Designing a minibinder against a Streptomyces DUF4352 protein

The target is a DUF4352 domain-containing protein from Streptomyces silvensis: MLSTVTACSTSDEPKTVRVTVTQTVTAAPDEGAAPKKDGPLSFRDKTTVKSDDGTSSTAEVLAYTHTEKGPQAPGEELGGDSWATAEIRVCNTGSDRIGVSQDPWSVDYADGTSMETTGLSGGDMPKPEFPMDKSLGSAKCARGKVAFPVHADKRPVSIVYSPEGGEPVEWAVPKA

The starting design is a 73-residue minibinder: QNPYYSSEKLFKKAAKILQKRKDAGDFSPLDQEAYYTIQEYFYLKENGSYDKKEIDEIAKKLKDLILEVLGLI

A model of the two together, with the target as the first chain:
Amino acid sequence: MLSTVTACSTSDEPKTVRVTVTQTVTAAPDEGAAPKKDGPLSFRDKTTVKSDDGTSSTAEVLAYTHTEKGPQAPGEELGGDSWATAEIRVCNTGSDRIGVSQDPWSVDYADGTSMETTGLSGGDMPKPEFPMDKSLGSAKCARGKVAFPVHADKRPVSIVYSPEGGEPVEWAVPKA
Amino acid sequence: QNPYYSSEKLFKKAAKILQKRKDAGDFSPLDQEAYYTIQEYFYLKENGSYDKKEIDEIAKKLKDLILEVLGLI
């Protein structure tokens, strides 16, 4: 059994989370399941995000809804006739506070195009909503929906997390 | 009704949309107000001499203005 002793003596203020993707296969739920070698993650698979300043977190996608009921549509100028959502969870697995937001999330399409979040939150946006901006203490999690403009008849193939300073990580969207 | 919130990402997207309206000749007085208010916001933020109260007041004005010009309210 590999034991890693990590000295958490860094007292830097948490400002960004940089991604280091490590390919590791584990059978049990744990902190930081690594991405699979040759493809996107499945829903509920975790990725571990570690930054150069010693902050650590996990991210996972729990669900996808292609057309949310209720909210006013985003409009074609924002990129769609409907709101889609990904329900996500981000947990601070380090000792320092981290910032979490909706901004690093996007969806990818089979034709190579993508759609990011708009920066709109609150109001009638789909609930429960992932925080637009929140500081998470050690061992705390944030969970909720992040919304994207889509067309009702064009389903994305993946949800992408692009934390600042790191490599993108993606989860495959199940077929309807 | 719960209030909406708009981040700088939405301000940037709105600026691009409003630029396209301007270039197409479809630039209402409200579009013009939103467009130049967004520019003022980023000018103050980027030049480093902003007063937090001044930035917050502009952002407050932009909250409803952007929703209105984008047809979200």

The site is mostly loops. The binder's N-terminal loop and first helix follow the target from Glu116 to Asp124, a stretch rich in glycine and accessible backbone. The same helix reaches the target's Glu77, and the binder's C-terminal end lies against the target's Pro74 and Leu78. All structures and outcomes here are computed predictions, with no experimental measurement behind them. Each trial is compared with the parent, the best design up to that point.

We begin with L72F, in the binder's C-terminal loop, which is predicted to be beneficial. The leucine touches the target's Pro74 and Leu78. Phenylalanine keeps both and also reaches the target's Gln72 and Leu120, so the broad ring probably covers this largely nonpolar patch more fully. This design becomes the parent.

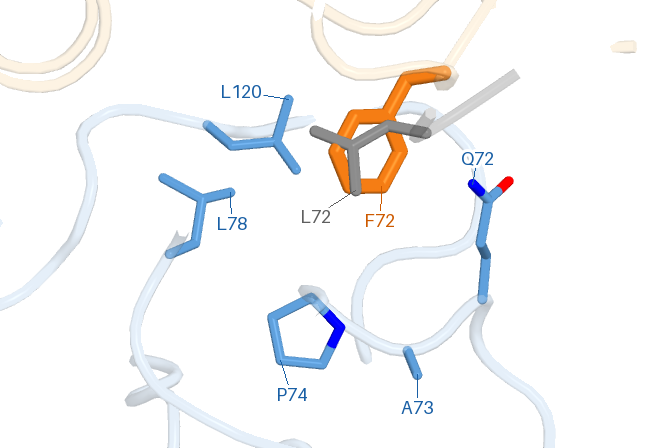
L72F beside the target's Gln72, Pro74, Leu78 and Leu120, with the old side chain in gray, the new one in orange and target residues in blue. Only one of the repeated predictions is pictured each time, with dashes for its possible hydrogen bonds; the text goes by what most predictions agree on, which may be fewer bonds.

Trial 2 combines K9H in the first helix with L70V in the third, and the calculation strongly disfavors it. The binder's Lys9 forms a salt bridge with the target's Glu116 and hydrogen bonds to Thr117 and the backbone of Asp103. Histidine, shorter and mostly uncharged, retains some hydrogen bonding but loses the salt bridge and the bond to Asp103. Meanwhile, valine hardly reaches the target's Leu78, where Leu70 rested. Either loss could be responsible.

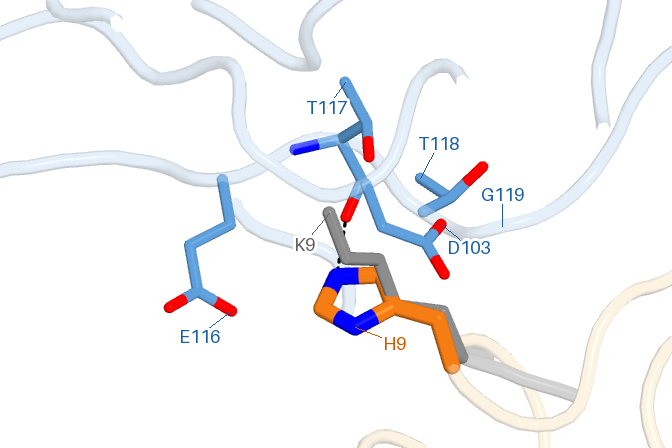
K9H near the target's Asp103, Glu116 and Thr117, with the old binder overlaid on the new pose.

A24S, in the first helix, is predicted to be neutral. Neither alanine nor serine makes lasting contact with the target, so the added hydroxyl has no evident partner there. The parent stays.

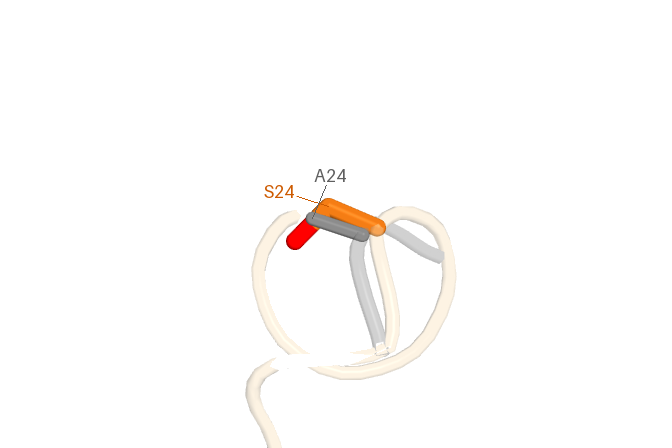
A24S, with no target residue near enough to draw.

Trial 4 pairs L67K with F72M, and the result is much less likely to bind, by the model. It has no reliable placement on the target, so we can reason only from the parent. There, Leu67 in the third helix grazes the target's Leu120, which the binder's Phe72 also touches. A charge beside that nonpolar patch could be costly, as could trading the ring for a flexible chain.

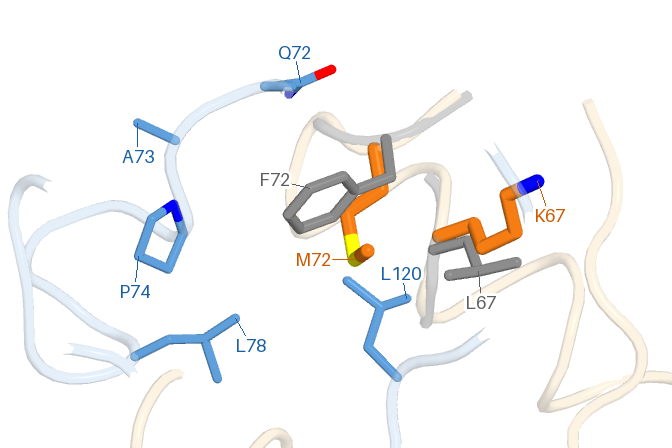
F72M and L67K overlaid on the parent's pose, near the target's Pro74, Leu78 and Leu120.

Next comes S6N, in the N-terminal loop, computed to be unfavorable. Serine and asparagine both just brush the target's Gly119, and no contact is lost, so the contacts do not explain this result.

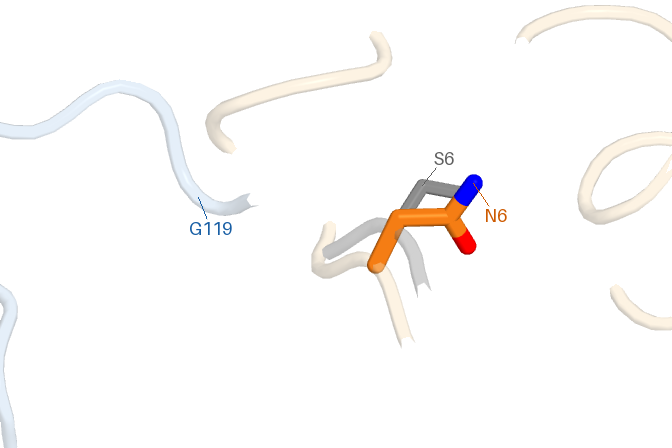
S6N beside the target's Gly119.

Trial 6 makes two changes in the first helix, L10F and R21E, and is predicted to be deleterious. Phenylalanine keeps the leucine's backbone hydrogen bond to the target's Thr118 and its packing along Thr118, Gly119 and Leu120. The clearer loss is the salt bridge between the binder's Arg21 and the target's Glu77, since glutamate offers an acid to an acid. That is a plausible cause, though the bulkier ring may contribute.

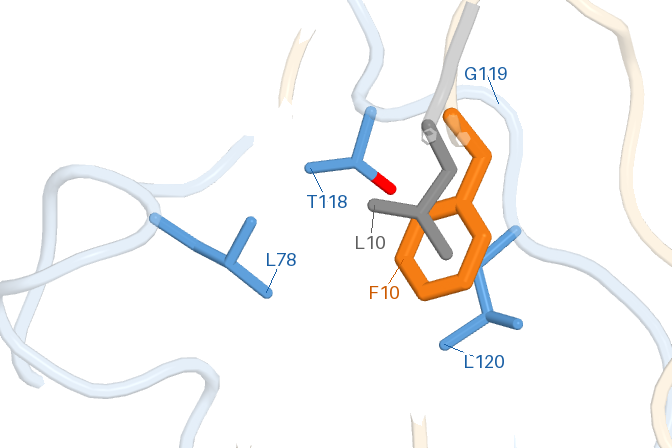
L10F near the target's Thr118, Gly119 and Leu120.

L10V, tried alone, is also disfavored by the calculation. The backbone hydrogen bond survives, but valine no longer packs against the target's Thr118. Leucine's extra reach seems useful here, and valine is generally less comfortable in a helix.

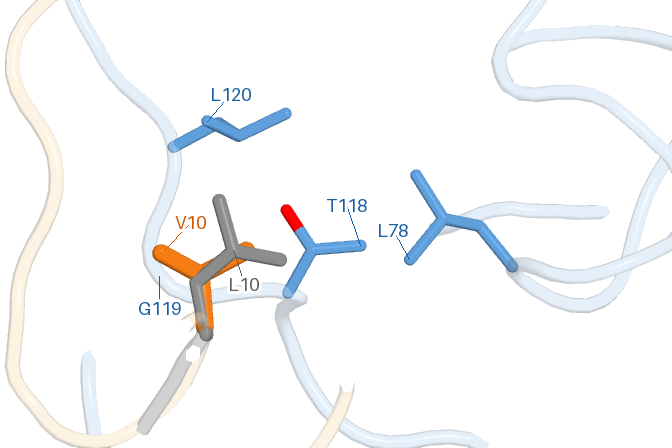
L10V near the target's Thr118, Gly119 and Leu120.

One helical turn along, K13H makes essentially no difference to the prediction. The binder's Lys13 lies against the target's Glu116 and Thr118, forming a salt bridge with the glutamate. Histidine keeps the packing and, as the pose shifts, exchanges the salt bridge for a hydrogen bond to the backbone of Thr117. One polar interaction may compensate for the other. The parent keeps its lysine.

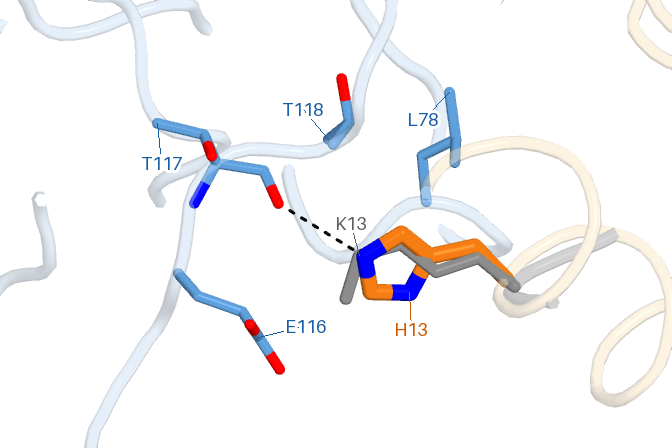
K13H near the target's Glu116, Thr117 and Thr118.

Trial 9 puts N2Q and S7Q into the N-terminal loop, and is computed to be highly unfavorable. The binder's Ser7 sits against the target's Gly119, hydrogen bonding through both backbone and side chain, whereas Gln7 holds no stable contact. Gln2 only skims the target's Gly123, where Asn2 packed, and the binder's Tyr4 loses Gly122. Longer side chains may keep this loop from lying close, though we cannot separate the two changes.

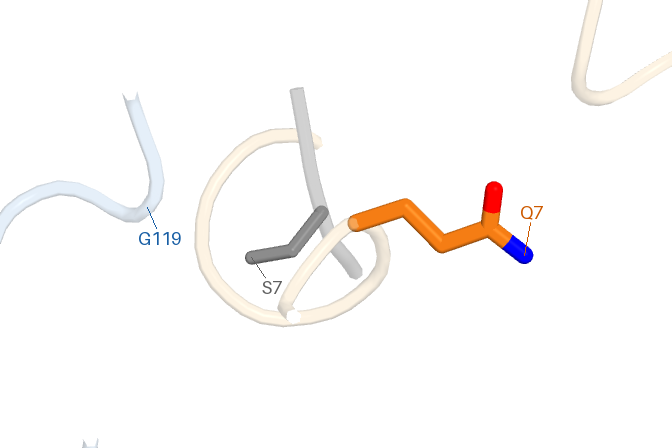
S7Q beside the target's Gly119.

With S6D, the binder is far less likely to bind, by the model. Position 6 still only brushes the target's Gly119, but its neighbors suffer. The binder's Ser7 loses its backbone-to-backbone bond with Gly119, and Tyr4 comes away from the target's Gly122 and Gly123. Taken with S6N, this suggests that a larger polar group fits poorly here, and that negative charge aggravates the problem.

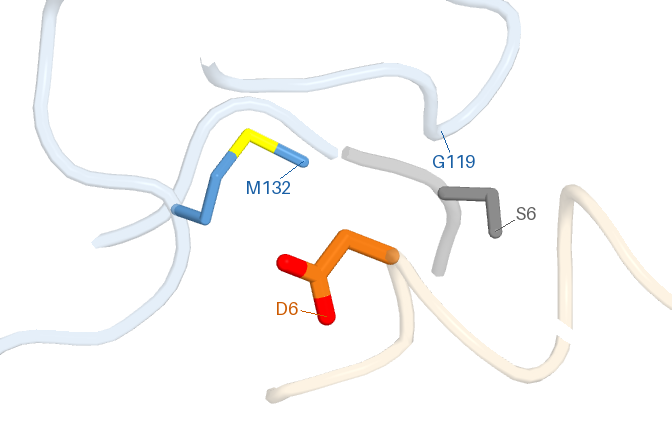
S6D near the target's Gly119 and Met132, with the old binder overlaid on the new pose.

Trial 11, K9R with L67V, comes out neutral in the calculation. Arginine preserves the lysine's salt bridge to the target's Glu116 and adds one to Asp103, while giving up packing on Thr117 and Gly119. Valine, like Leu67, only grazes the target's Leu120. Both changes conserve the chemistry, and the extra salt bridge brings the pair no net gain. Neither is kept.

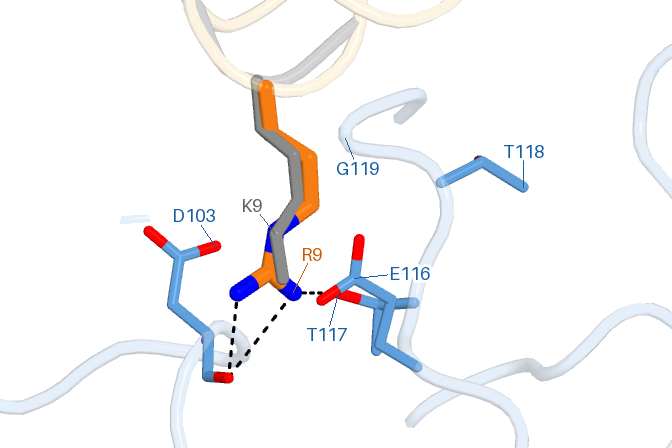
K9R near the target's Asp103, Glu116 and Thr117, with the old binder overlaid on the new pose.

Y5H together with L10K is predicted to be severely deleterious, and the model finds no dependable binding arrangement. In the parent, the binder's Tyr5 pairs its backbone with the target's Ser121, while Leu10 lies along Thr118 to Leu120. Putting a charge into that snug leucine position is the more obvious suspect, but the smaller ring at position 5 may matter too.

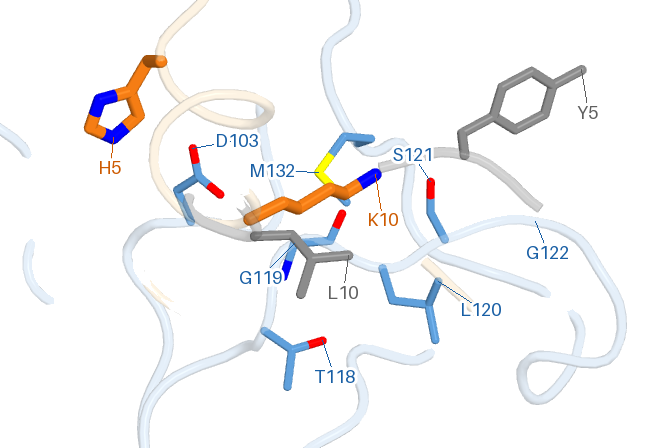
L10K and Y5H overlaid on the parent's pose, near the target's Thr118, Gly119, Leu120 and Ser121.

F72N, on its own, is strongly disfavored. Asparagine touches only the target's Gln72, leaving Pro74, Leu78 and Leu120, which the ring covered. The binder's Gly71 also loses its backbone hydrogen bond to Gln72. A small polar side chain apparently cannot hold this end of the binder down.

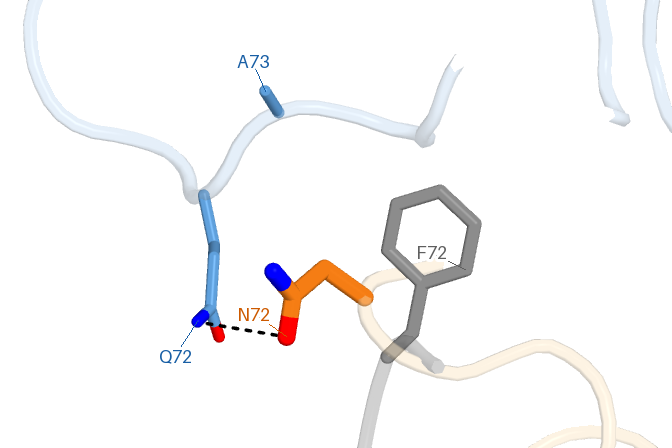
F72N near the target's Gln72 and Ala73, with the old binder overlaid on the new pose.

Trial 14 combines S6A with I38A, and is computed to be favorable. Alanine brushes the target's Gly119 as serine did, and position 38, in the second helix, has no lasting target contact before or after. The binder's Ser7 even loses its side-chain bond to Gly119, and Ile17 loses the target's Leu78, so the contacts do not account for the gain. A small residue at position 6 fits the earlier pattern, but either change could be responsible. Both pass into the new parent.

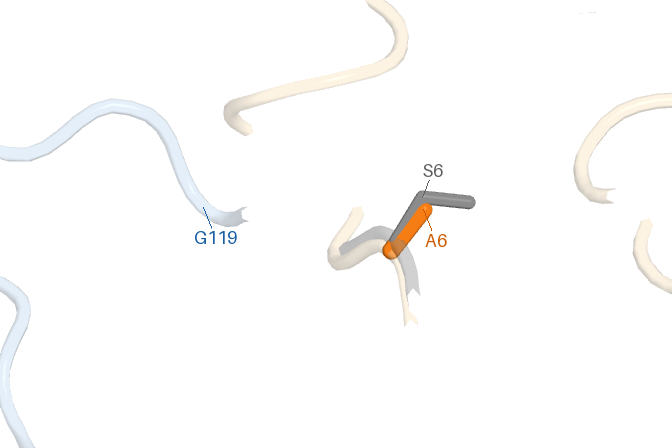
S6A beside the target's Gly119.

On that parent, P3S with F72N is predicted to be strongly deleterious. Serine keeps the proline's backbone hydrogen bond to the target's Gly123. Asparagine again abandons Pro74, Leu78 and Leu120, and the binder's Gly71 again loses its bond to the target's Gln72. Since F72N alone was very costly on the previous parent, it is probably enough to explain this result.

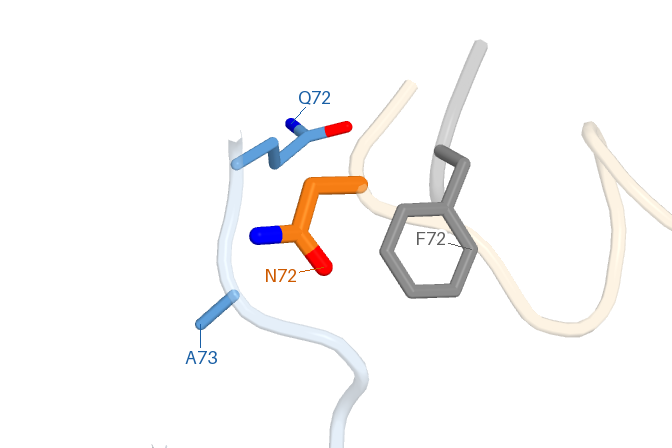
F72N near the target's Gln72 and Ala73, with the old binder overlaid on the new pose.

The best design overall is therefore that of trial 14, carrying S6A, I38A and L72F. The model is confident in its interface and considers it far more likely to bind than the starting design.

Its sequence is: QNPYYASEKLFKKAAKILQKRKDAGDFSPLDQEAYYTAQEYFYLKENGSYDKKEIDEIAKKLKDLILEVLGFI

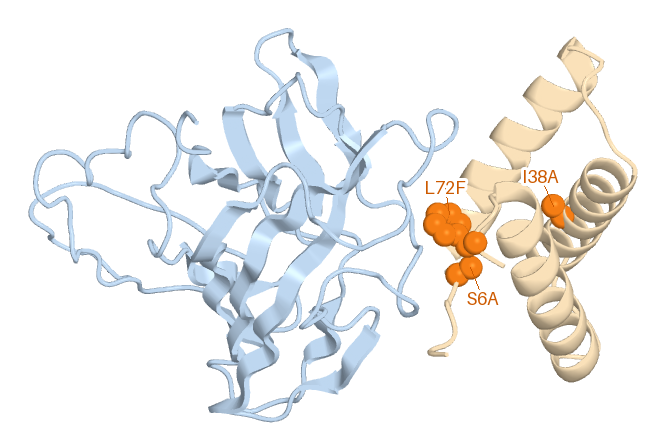
The final complex, with the target in pale blue, the binder in pale orange and side chains that differ from the start as orange spheres.

So what does this target want? The predictions favor a large nonpolar side chain at binder position 72, with phenylalanine the best tried, covering the target's Pro74, Leu78 and Leu120. They favor leucine at position 10, against the target's Thr118 to Leu120. They also favor a close-lying N-terminal loop, in which the binder's Pro3, Tyr5 and Ser7 pair backbones with the target's Gly123, Ser121 and Gly119, Tyr4 packs alongside, and position 6 stays small.

With less certainty, because these changes came in pairs, the predictions favor lysine or arginine at binder position 9 facing the target's Glu116, arginine at 21 facing Glu77, and leucine at 70 against Leu78. Position 13 tolerates histidine, and position 24 serine. The changes to avoid, by the model, are asparagine or aspartate at 6, valine at 10, asparagine at 72, and probably a longer side chain at 7 or a charge beside the target's Leu120.